# Side-chain changes in a minibinder against a RuvB winged helix domain

The target is a bacterial RuvB C-terminal winged helix domain-containing protein.

Target sequence: MGIDRGGLDRLDQRILRSLTESFAGKAVGLNTLAAAVGEDPFNLEEQYEPFLLNNGFIQKTPRGRMATQRAFRHLGVPHPSLQEDAS

Starting binder: SEREIRRLQRQIRKVKVVFNPIYVRYQGLQDEANDLELALEDPAAGLSEGEKAEVRKRIRKLKAQAEKLRQKLRPLNAEIRKLQRQLRRAQQ

In silico complex, binder last:
Amino acid sequence: MGIDRGGLDRLDQRILRSLTESFAGKAVGLNTLAAAVGEDPFNLEEQYEPFLLNNGFIQKTPRGRMATQRAFRHLGVPHPSLQEDAS
Amino acid sequence: SEREIRRLQRQIRKVKVVFNPIYVRYQGLQDEANDLELALEDPAAGLSEGEKAEVRKRIRKLKAQAEKLRQKLRPLNAEIRKLQRQLRRAQQ
Repeated sequence: MGIDRGGLDRLDQRILRSLTESFAGKAVGLNTLAAAVGEDPFNLEEQYEPFLLNNGFIQKTPRGRMATQRAFRHLGVPHPSLQEDAS
Repeated sequence: SEREIRRLQRQIRKVKVVFNPIYVRYQGLQDEANDLELALEDPAAGLSEGEKAEVRKRIRKLKAQAEKLRQKLRPLNAEIRKLQRQLRRAQQ
């Protein structure tokens, strides 16, 4: 189970599913991610990223945001190789 | 009602007229800081330790400027979200 066991609302889940499934763990820019999940970029950055960062579901790099191994495990998505470009 | 929906949509647009130019400047500062962070990580850039120190100083300045704009953007964003909640209720 675990849809909400990490305290994730529906947009949190869309963010993580996008980063794990659609972008396959690659780093994604804020504007691209916001468009993918249907949210204003500033609102995504202000209201959603702090929780996801603080709880270890995403990490923020100069190349963008990417899902962590915890996000893949939480959603039950097979984790791709980490040798892909994460910077 | 449809009249209330149109009023709320107009109010959201009015706040965005103020928000959008500040956001563009905010994005530009963040983009420049990200580009400089990439240069610090790139061994091919050939930066000396002195050059890295200047780049880190520039990054700190850009981030401080962006934070000031973020402080201005926060209340505008909160107003937009408040109006959006009212709009959703009016559309039910």

Every structure and binding outcome here is a computed prediction, with no measured affinity behind it.

## E37I + Q84K

Glu37, in the binder's first helix, rests against target Pro62, while Gln84 in the second helix only grazes target Asp40. In the model, E37I + Q84K seems to enhance affinity, and this mutant becomes the parent.

Ile37 keeps the proline contact, Lys84 forms a salt bridge with Asp40, and binder Asn77 now nestles against target Asn43. A hydrocarbon side chain suits a proline ring and a positive charge suits an aspartate, so either change could be responsible.

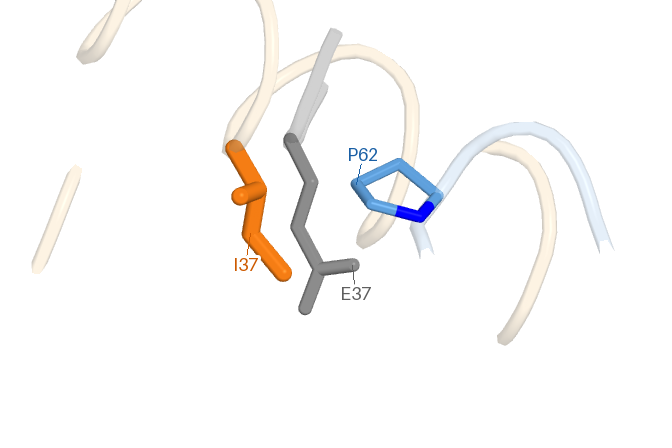
E37I beside target Pro62, with the old side chain gray, the new one orange and the target blue, as in all the close-ups. Only one of the repeated predictions is pictured each time, with dashes for its possible hydrogen bonds; only those that persist from model to model count as bonds in the text.

## V24A + R81Q

Binder Val24 has no lasting target contact. Arg81, on helix 2, forms salt bridges with the target's Glu39 and Asp40 and lies against Asp40 and Asn43. For predicted binding, V24A + R81Q is beneficial, and both changes carry forward.

Ala24 also stays clear of the target. Gln81 hydrogen-bonds to Asp40 and still meets Asn43. A shorter polar residue may fit better here, though V24A could be helping indirectly.

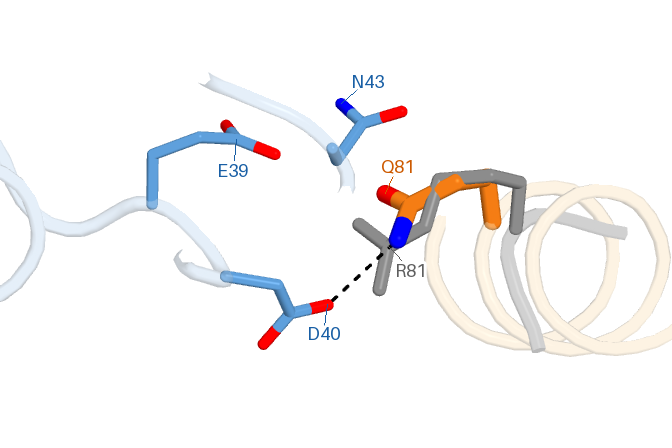
R81Q with target Glu39, Asp40 and Asn43.

## K16R

Lys16, on binder helix 1, just brushes target Asp40. K16R is predicted to leave binding about as it is, so the parent stays.

Arg16 does form a salt bridge with Asp40. That aspartate already has binder Gln81 and Lys84 as partners, so another may add little.

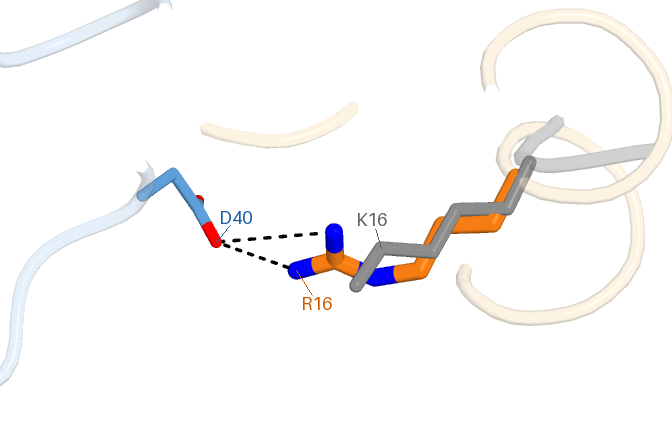
K16R with target Asp40.

## Y23L + R74K

Binder Tyr23 and Arg74 touch target Phe42 from different helices, and Arg74 also lies along target Glu46 in a salt bridge. Y23L + R74K is worth a look because it hardly moves predicted binding. The parent is unchanged.

Both new residues still meet Phe42, but Lys74 loses Glu46. That salt bridge looks dispensable, unless the leucine is making up for it.

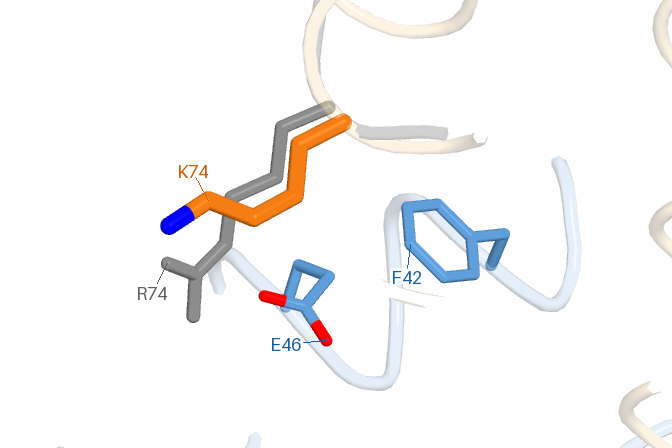
R74K with target Phe42 and Glu46.

## Y23F + K84E

The binder's Tyr23 sits against target Phe42, and its Lys84 pairs with target Asp40. Y23F + K84E seems to leave modelled affinity intact and is not kept.

Phe23 reaches target Pro41 as well as Phe42, while Glu84 puts a negative charge near Asp40. Extra nonpolar contact and charge repulsion could be cancelling out.

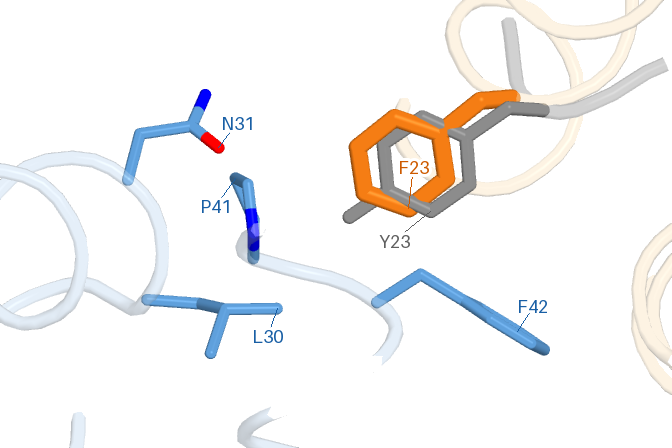
Y23F with target Leu30, Asn31, Pro41 and Phe42.

## L38Y + K84H

Leu38, on binder helix 1, leans on target Pro62, and binder Lys84 has its salt bridge to target Asp40. For predicted binding, L38Y + K84H is detrimental, so the parent stands.

Tyr38 still meets Pro62, but binder Asn34 and Ile37 lose it, and binder Tyr26 comes off target Glu45. His84, probably mostly uncharged, only skims Asp40. The bulky ring may displace its neighbours, or the missing salt bridge may be the cost.

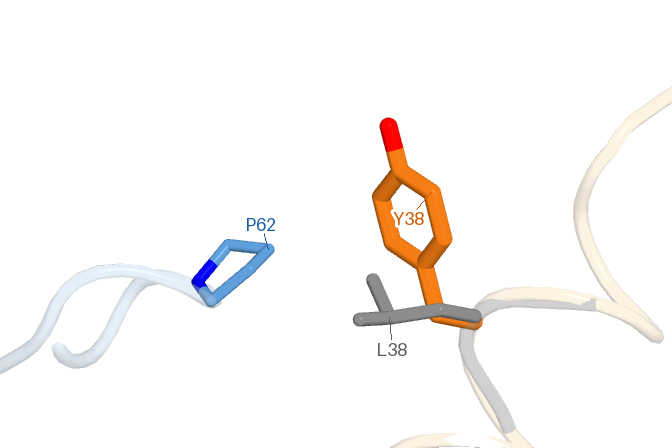
L38Y with target Pro62, the old binder superimposed on the new pose.

## R70Q

Arg70, on binder helix 2, contacts target Phe42 and Glu46 and forms a salt bridge with the latter. R70Q in the binder leaves computed binding much the same and is not adopted.

Gln70 touches both residues and hydrogen-bonds to Glu46. A flexible polar side chain appears sufficient, perhaps because binder Arg74 still supplies a positive charge.

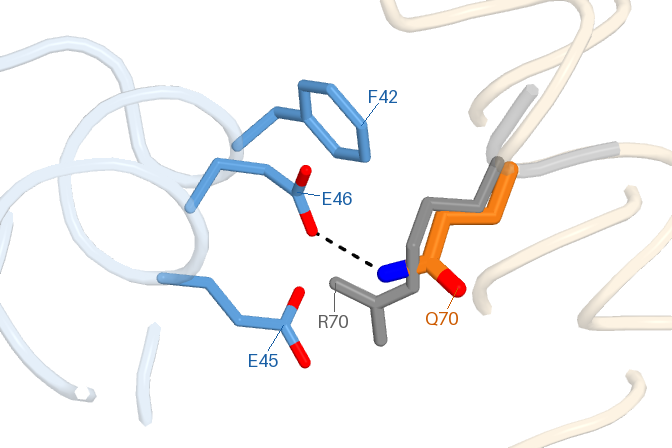
R70Q with target Phe42, Glu45 and Glu46.

## Q27M

Gln27, on binder helix 1, hydrogen-bonds to target Asn31. Q27M turns out to make little difference to predicted binding, and the parent remains.

Met27 makes only glancing contact with target Leu30 and Asn31, but binder Tyr23 picks up a hydrogen bond to Asn31, which may compensate.

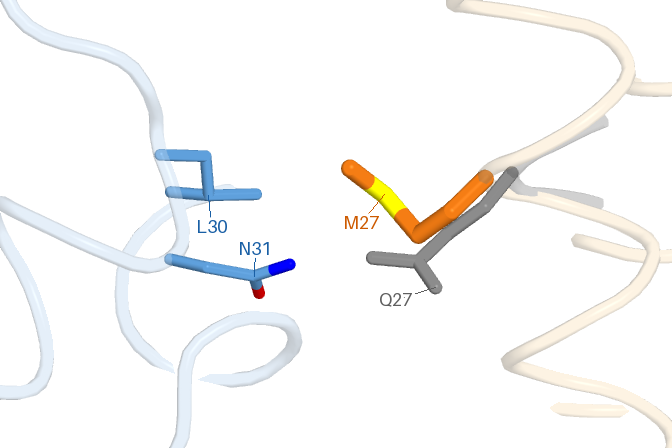
Q27M with target Leu30 and Asn31.

## F19N

Phe19, on binder helix 1, lies against target Phe42. F19N seems to diminish predicted affinity sharply and is discarded.

The model can no longer place the binder with confidence. A small polar amide is probably a poor substitute for a broad nonpolar ring beside Phe42.

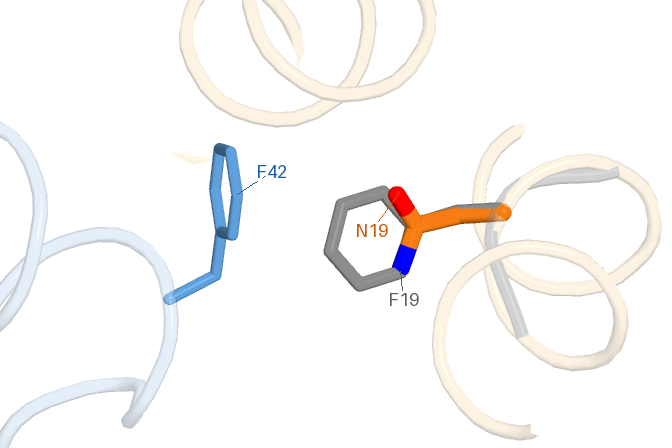
F19N with target Phe42, the mutant overlaid on the parent's pose.

## L73Y + R74K

These neighbours on binder helix 2 both touch target Phe42, and Arg74 also pairs with target Glu46. For predicted binding, L73Y + R74K is strongly detrimental, so neither is kept.

No reliable pose emerges. Since R74K was tolerated alongside Y23L, suspicion falls on Tyr73, which may be too large for the space beside Phe42.

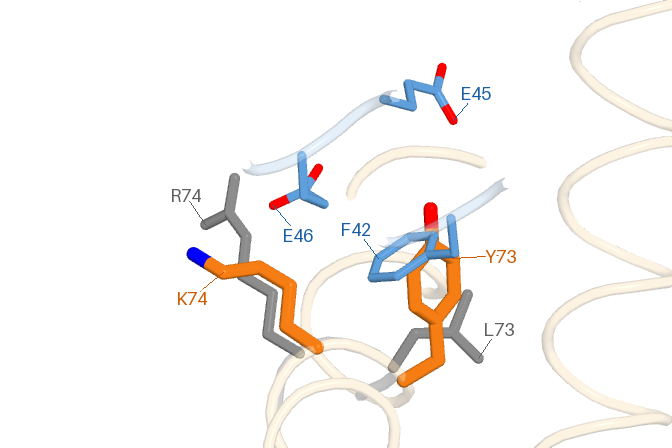
L73Y + R74K with target Phe42, Glu45 and Glu46, the mutant overlaid on the parent's pose.

## F19M + R70Y

Binder Phe19 and Arg70 both contact target Phe42, with Arg70 also bridging to target Glu46. F19M + R70Y weakens modelled binding, and the parent stays.

Both replacements reach Phe42, but Tyr70 loses Glu46. Binder Tyr26 slips off Phe42, and Ile37 off target Pro62. Two new polar links, binder Lys16 to target Asp40 and binder Asn77 to Glu46, evidently don't compensate. Either change could be disturbing the fit around Phe42.

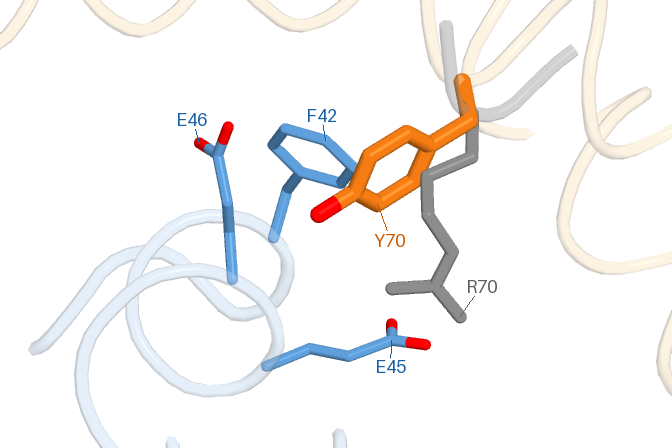
R70Y with target Phe42, Glu45 and Glu46.

## Q30R + N77K

Gln30, on binder helix 1, lightly touches target Glu45. Asn77, on helix 2, sits against target Phe42 and Asn43 and hydrogen-bonds to Asn43. Q30R + N77K is worth a look because it severely impairs predicted binding. It is dropped.

With no trustworthy pose, there are no new contacts to read. Lysine may be too long for Asn77's place, but Arg30 could equally be at fault.

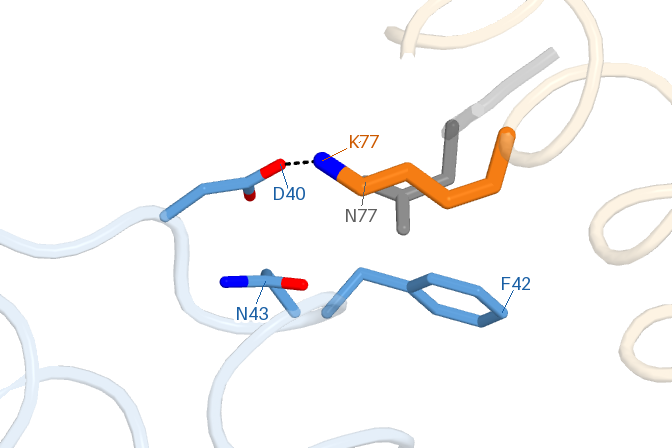
N77K with target Asp40, Phe42 and Asn43.

## Q30R + Q81R

Binder Gln30 is at the edge of target Glu45, while binder Gln81 hydrogen-bonds to target Asp40 and touches Asn43. Q30R + Q81R seems to diminish computed affinity greatly, so the parent holds.

Arg30 gains a salt bridge with Glu45 but comes close to the target's positive Arg65. Arg81 keeps only Asn43. Binder Tyr26 loses its packing against Glu45, and Arg70 its packing against target Glu46. Both Q30R mutants fare badly, suggesting that repulsion matters, though this one also undoes R81Q.

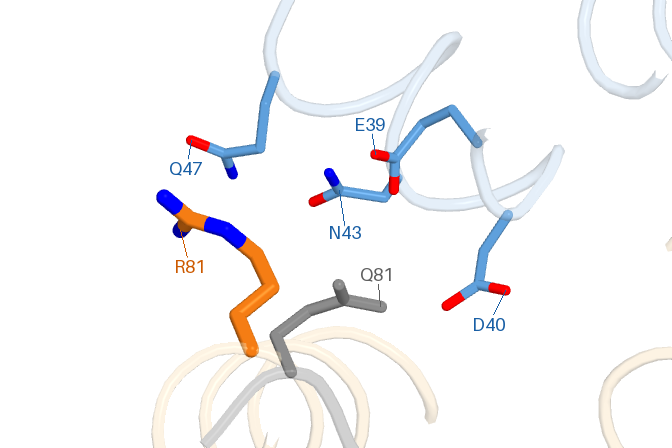
Q81R with target Glu39, Asp40, Asn43 and Gln47.

## F19I

The ring of binder Phe19 meets target Phe42. For predicted binding, F19I is detrimental and is not retained.

Ile19 makes no consistent target contact. Packing is also lost between binder Tyr26 and Phe42, Ile37 and target Pro62, and Arg70 and target Glu46. Being hydrophobic is apparently not enough: taken with the Asn and Met mutants, this suggests the ring's reach and shape help seat the whole binder.

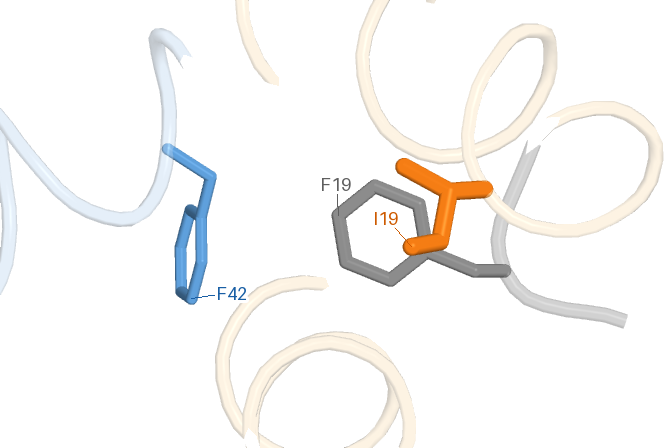
F19I with target Phe42.

## N77S

Binder Asn77 touches target Phe42 and Asn43, with a hydrogen bond to Asn43. N77S in the binder weakens predicted binding, so Asn stays.

Ser77 keeps Phe42 but loses Asn43 altogether. Serine is probably too short to bridge the two, so polarity helps only at the appropriate length.

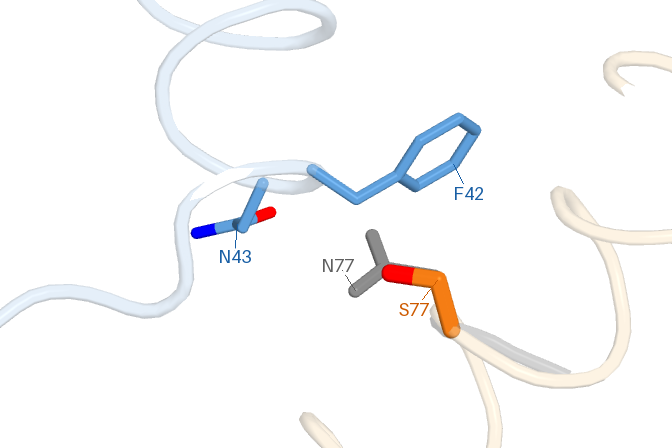
N77S with target Phe42 and Asn43.

## L73Q

Binder Leu73 presses against target Phe42. L73Q deserves a look because it impairs modelled binding. The parent is unchanged.

Gln73 still touches Phe42, but binder Tyr26 no longer does. A polar amide likely fits this nonpolar cluster less well than leucine.

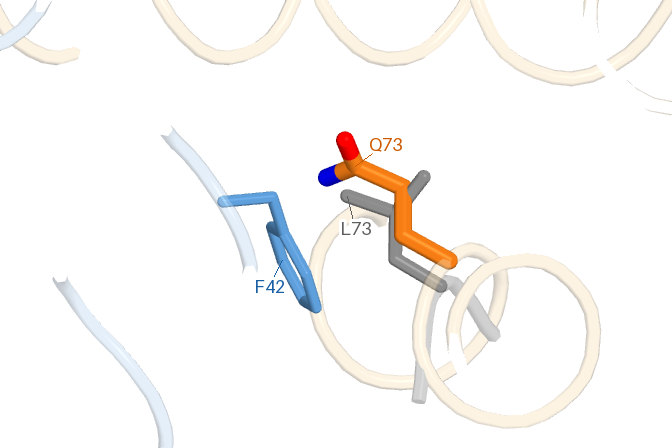
L73Q with target Phe42.

## Y23F

Binder Tyr23 rests against target Phe42. On its own, Y23F seems to enhance predicted affinity, and this mutant becomes the parent.

Phe23 contacts both target Pro41 and Phe42. Removing the hydroxyl plausibly lets the ring settle onto this nonpolar patch. Since Y23F + K84E was neutral, Glu84 probably cancelled the gain there, which supports keeping lysine opposite target Asp40.

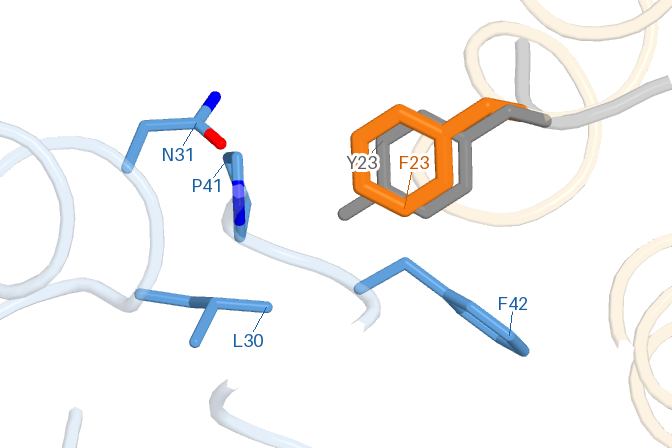
Y23F with target Leu30, Asn31, Pro41 and Phe42.

## Q27N + K84T

Binder Gln27 hydrogen-bonds to target Asn31, and binder Lys84 forms a salt bridge with target Asp40. For predicted binding, Q27N + K84T is highly detrimental and is rejected.

The shorter Asn27 scarcely reaches Asn31, Thr84 has no stable contact, and binder Tyr26 loses target Phe42. Two polar links go at once, so their costs can't be separated. Unlike in the Q27M mutant, there is no Tyr23 hydroxyl to take over at Asn31.

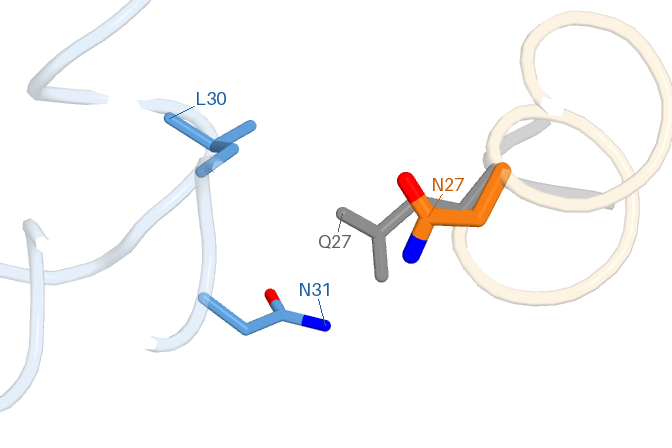
Q27N with target Leu30 and Asn31.

## L38Y + L73I

In this parent, binder Leu38 lies against target Pro62 and Arg63, and binder Leu73 against target Phe42. L38Y + L73I greatly weakens computed binding, and the parent is kept.

Tyr38 holds Arg63 but loses Pro62, while Ile73 still meets Phe42. These contacts don't fully explain so large a drop. Both L38Y mutants do worse, but isoleucine's branching near the backbone could also spoil the fit at 73.

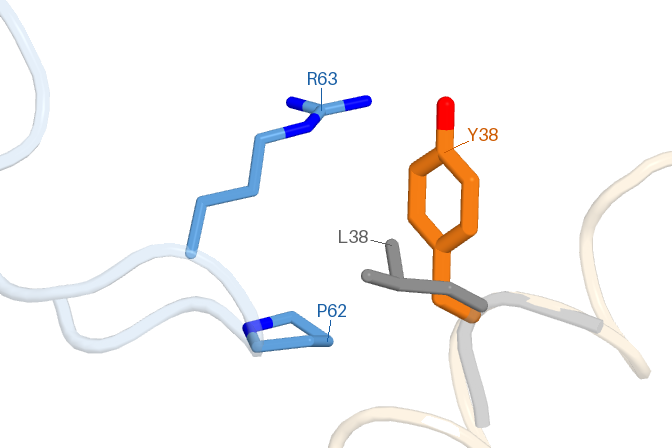
L38Y with target Pro62 and Arg63.

## The resulting binder

The best design carries Y23F + V24A + E37I + R81Q + Q84K. It is predicted to bind far better than the starting binder, with a confidently modelled interface.

Final binder: SEREIRRLQRQIRKVKVVFNPIFARYQGLQDEANDLILALEDPAAGLSEGEKAEVRKRIRKLKAQAEKLRQKLRPLNAEIQKLKRQLRRAQQ

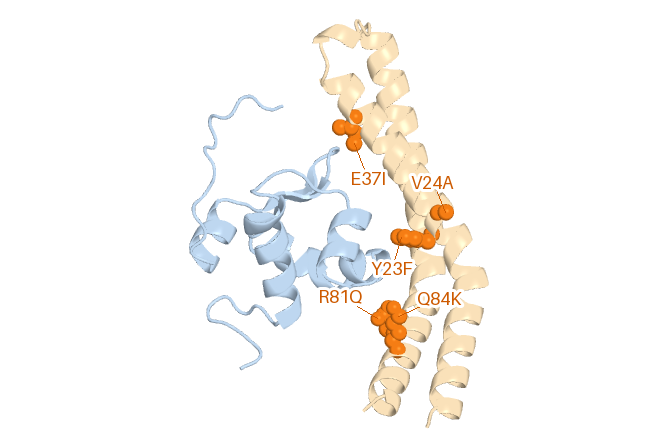
The final complex, with the target pale blue, the binder pale orange and side chains that differ from the start as orange spheres.

## What this target wants

The predictions favor a close nonpolar fit around target Phe42, built from binder Phe19, Phe23, Tyr26 and Leu73. Phe19 and Leu73 look especially sensitive, since every mutant replacing either does worse. At 23, phenylalanine beats tyrosine and also reaches target Pro41. A second patch, at target Pro62 and Arg63, is covered by binder Asn34, Ile37 and Leu38, with aliphatic side chains favored at the last two.

Around these patches, the models prefer polar residues of suitable length: binder Asn77 for target Asn43, Gln81 and Lys84 for Asp40, Gln27 for Asn31, and Tyr26 and Gln30 for Glu45. Binder Arg70 and Arg74 pair with target Glu46, though losing either salt bridge can be tolerated.

The predictions argue against non-aromatic residues at binder position 19, a polar residue at 73, serine at 77 and an acid at 84. From paired changes only, they also caution against tyrosine at 38 or 73 and arginine at 30. An added salt bridge does not reliably improve predicted binding, so preserve the packing around target Phe42 first.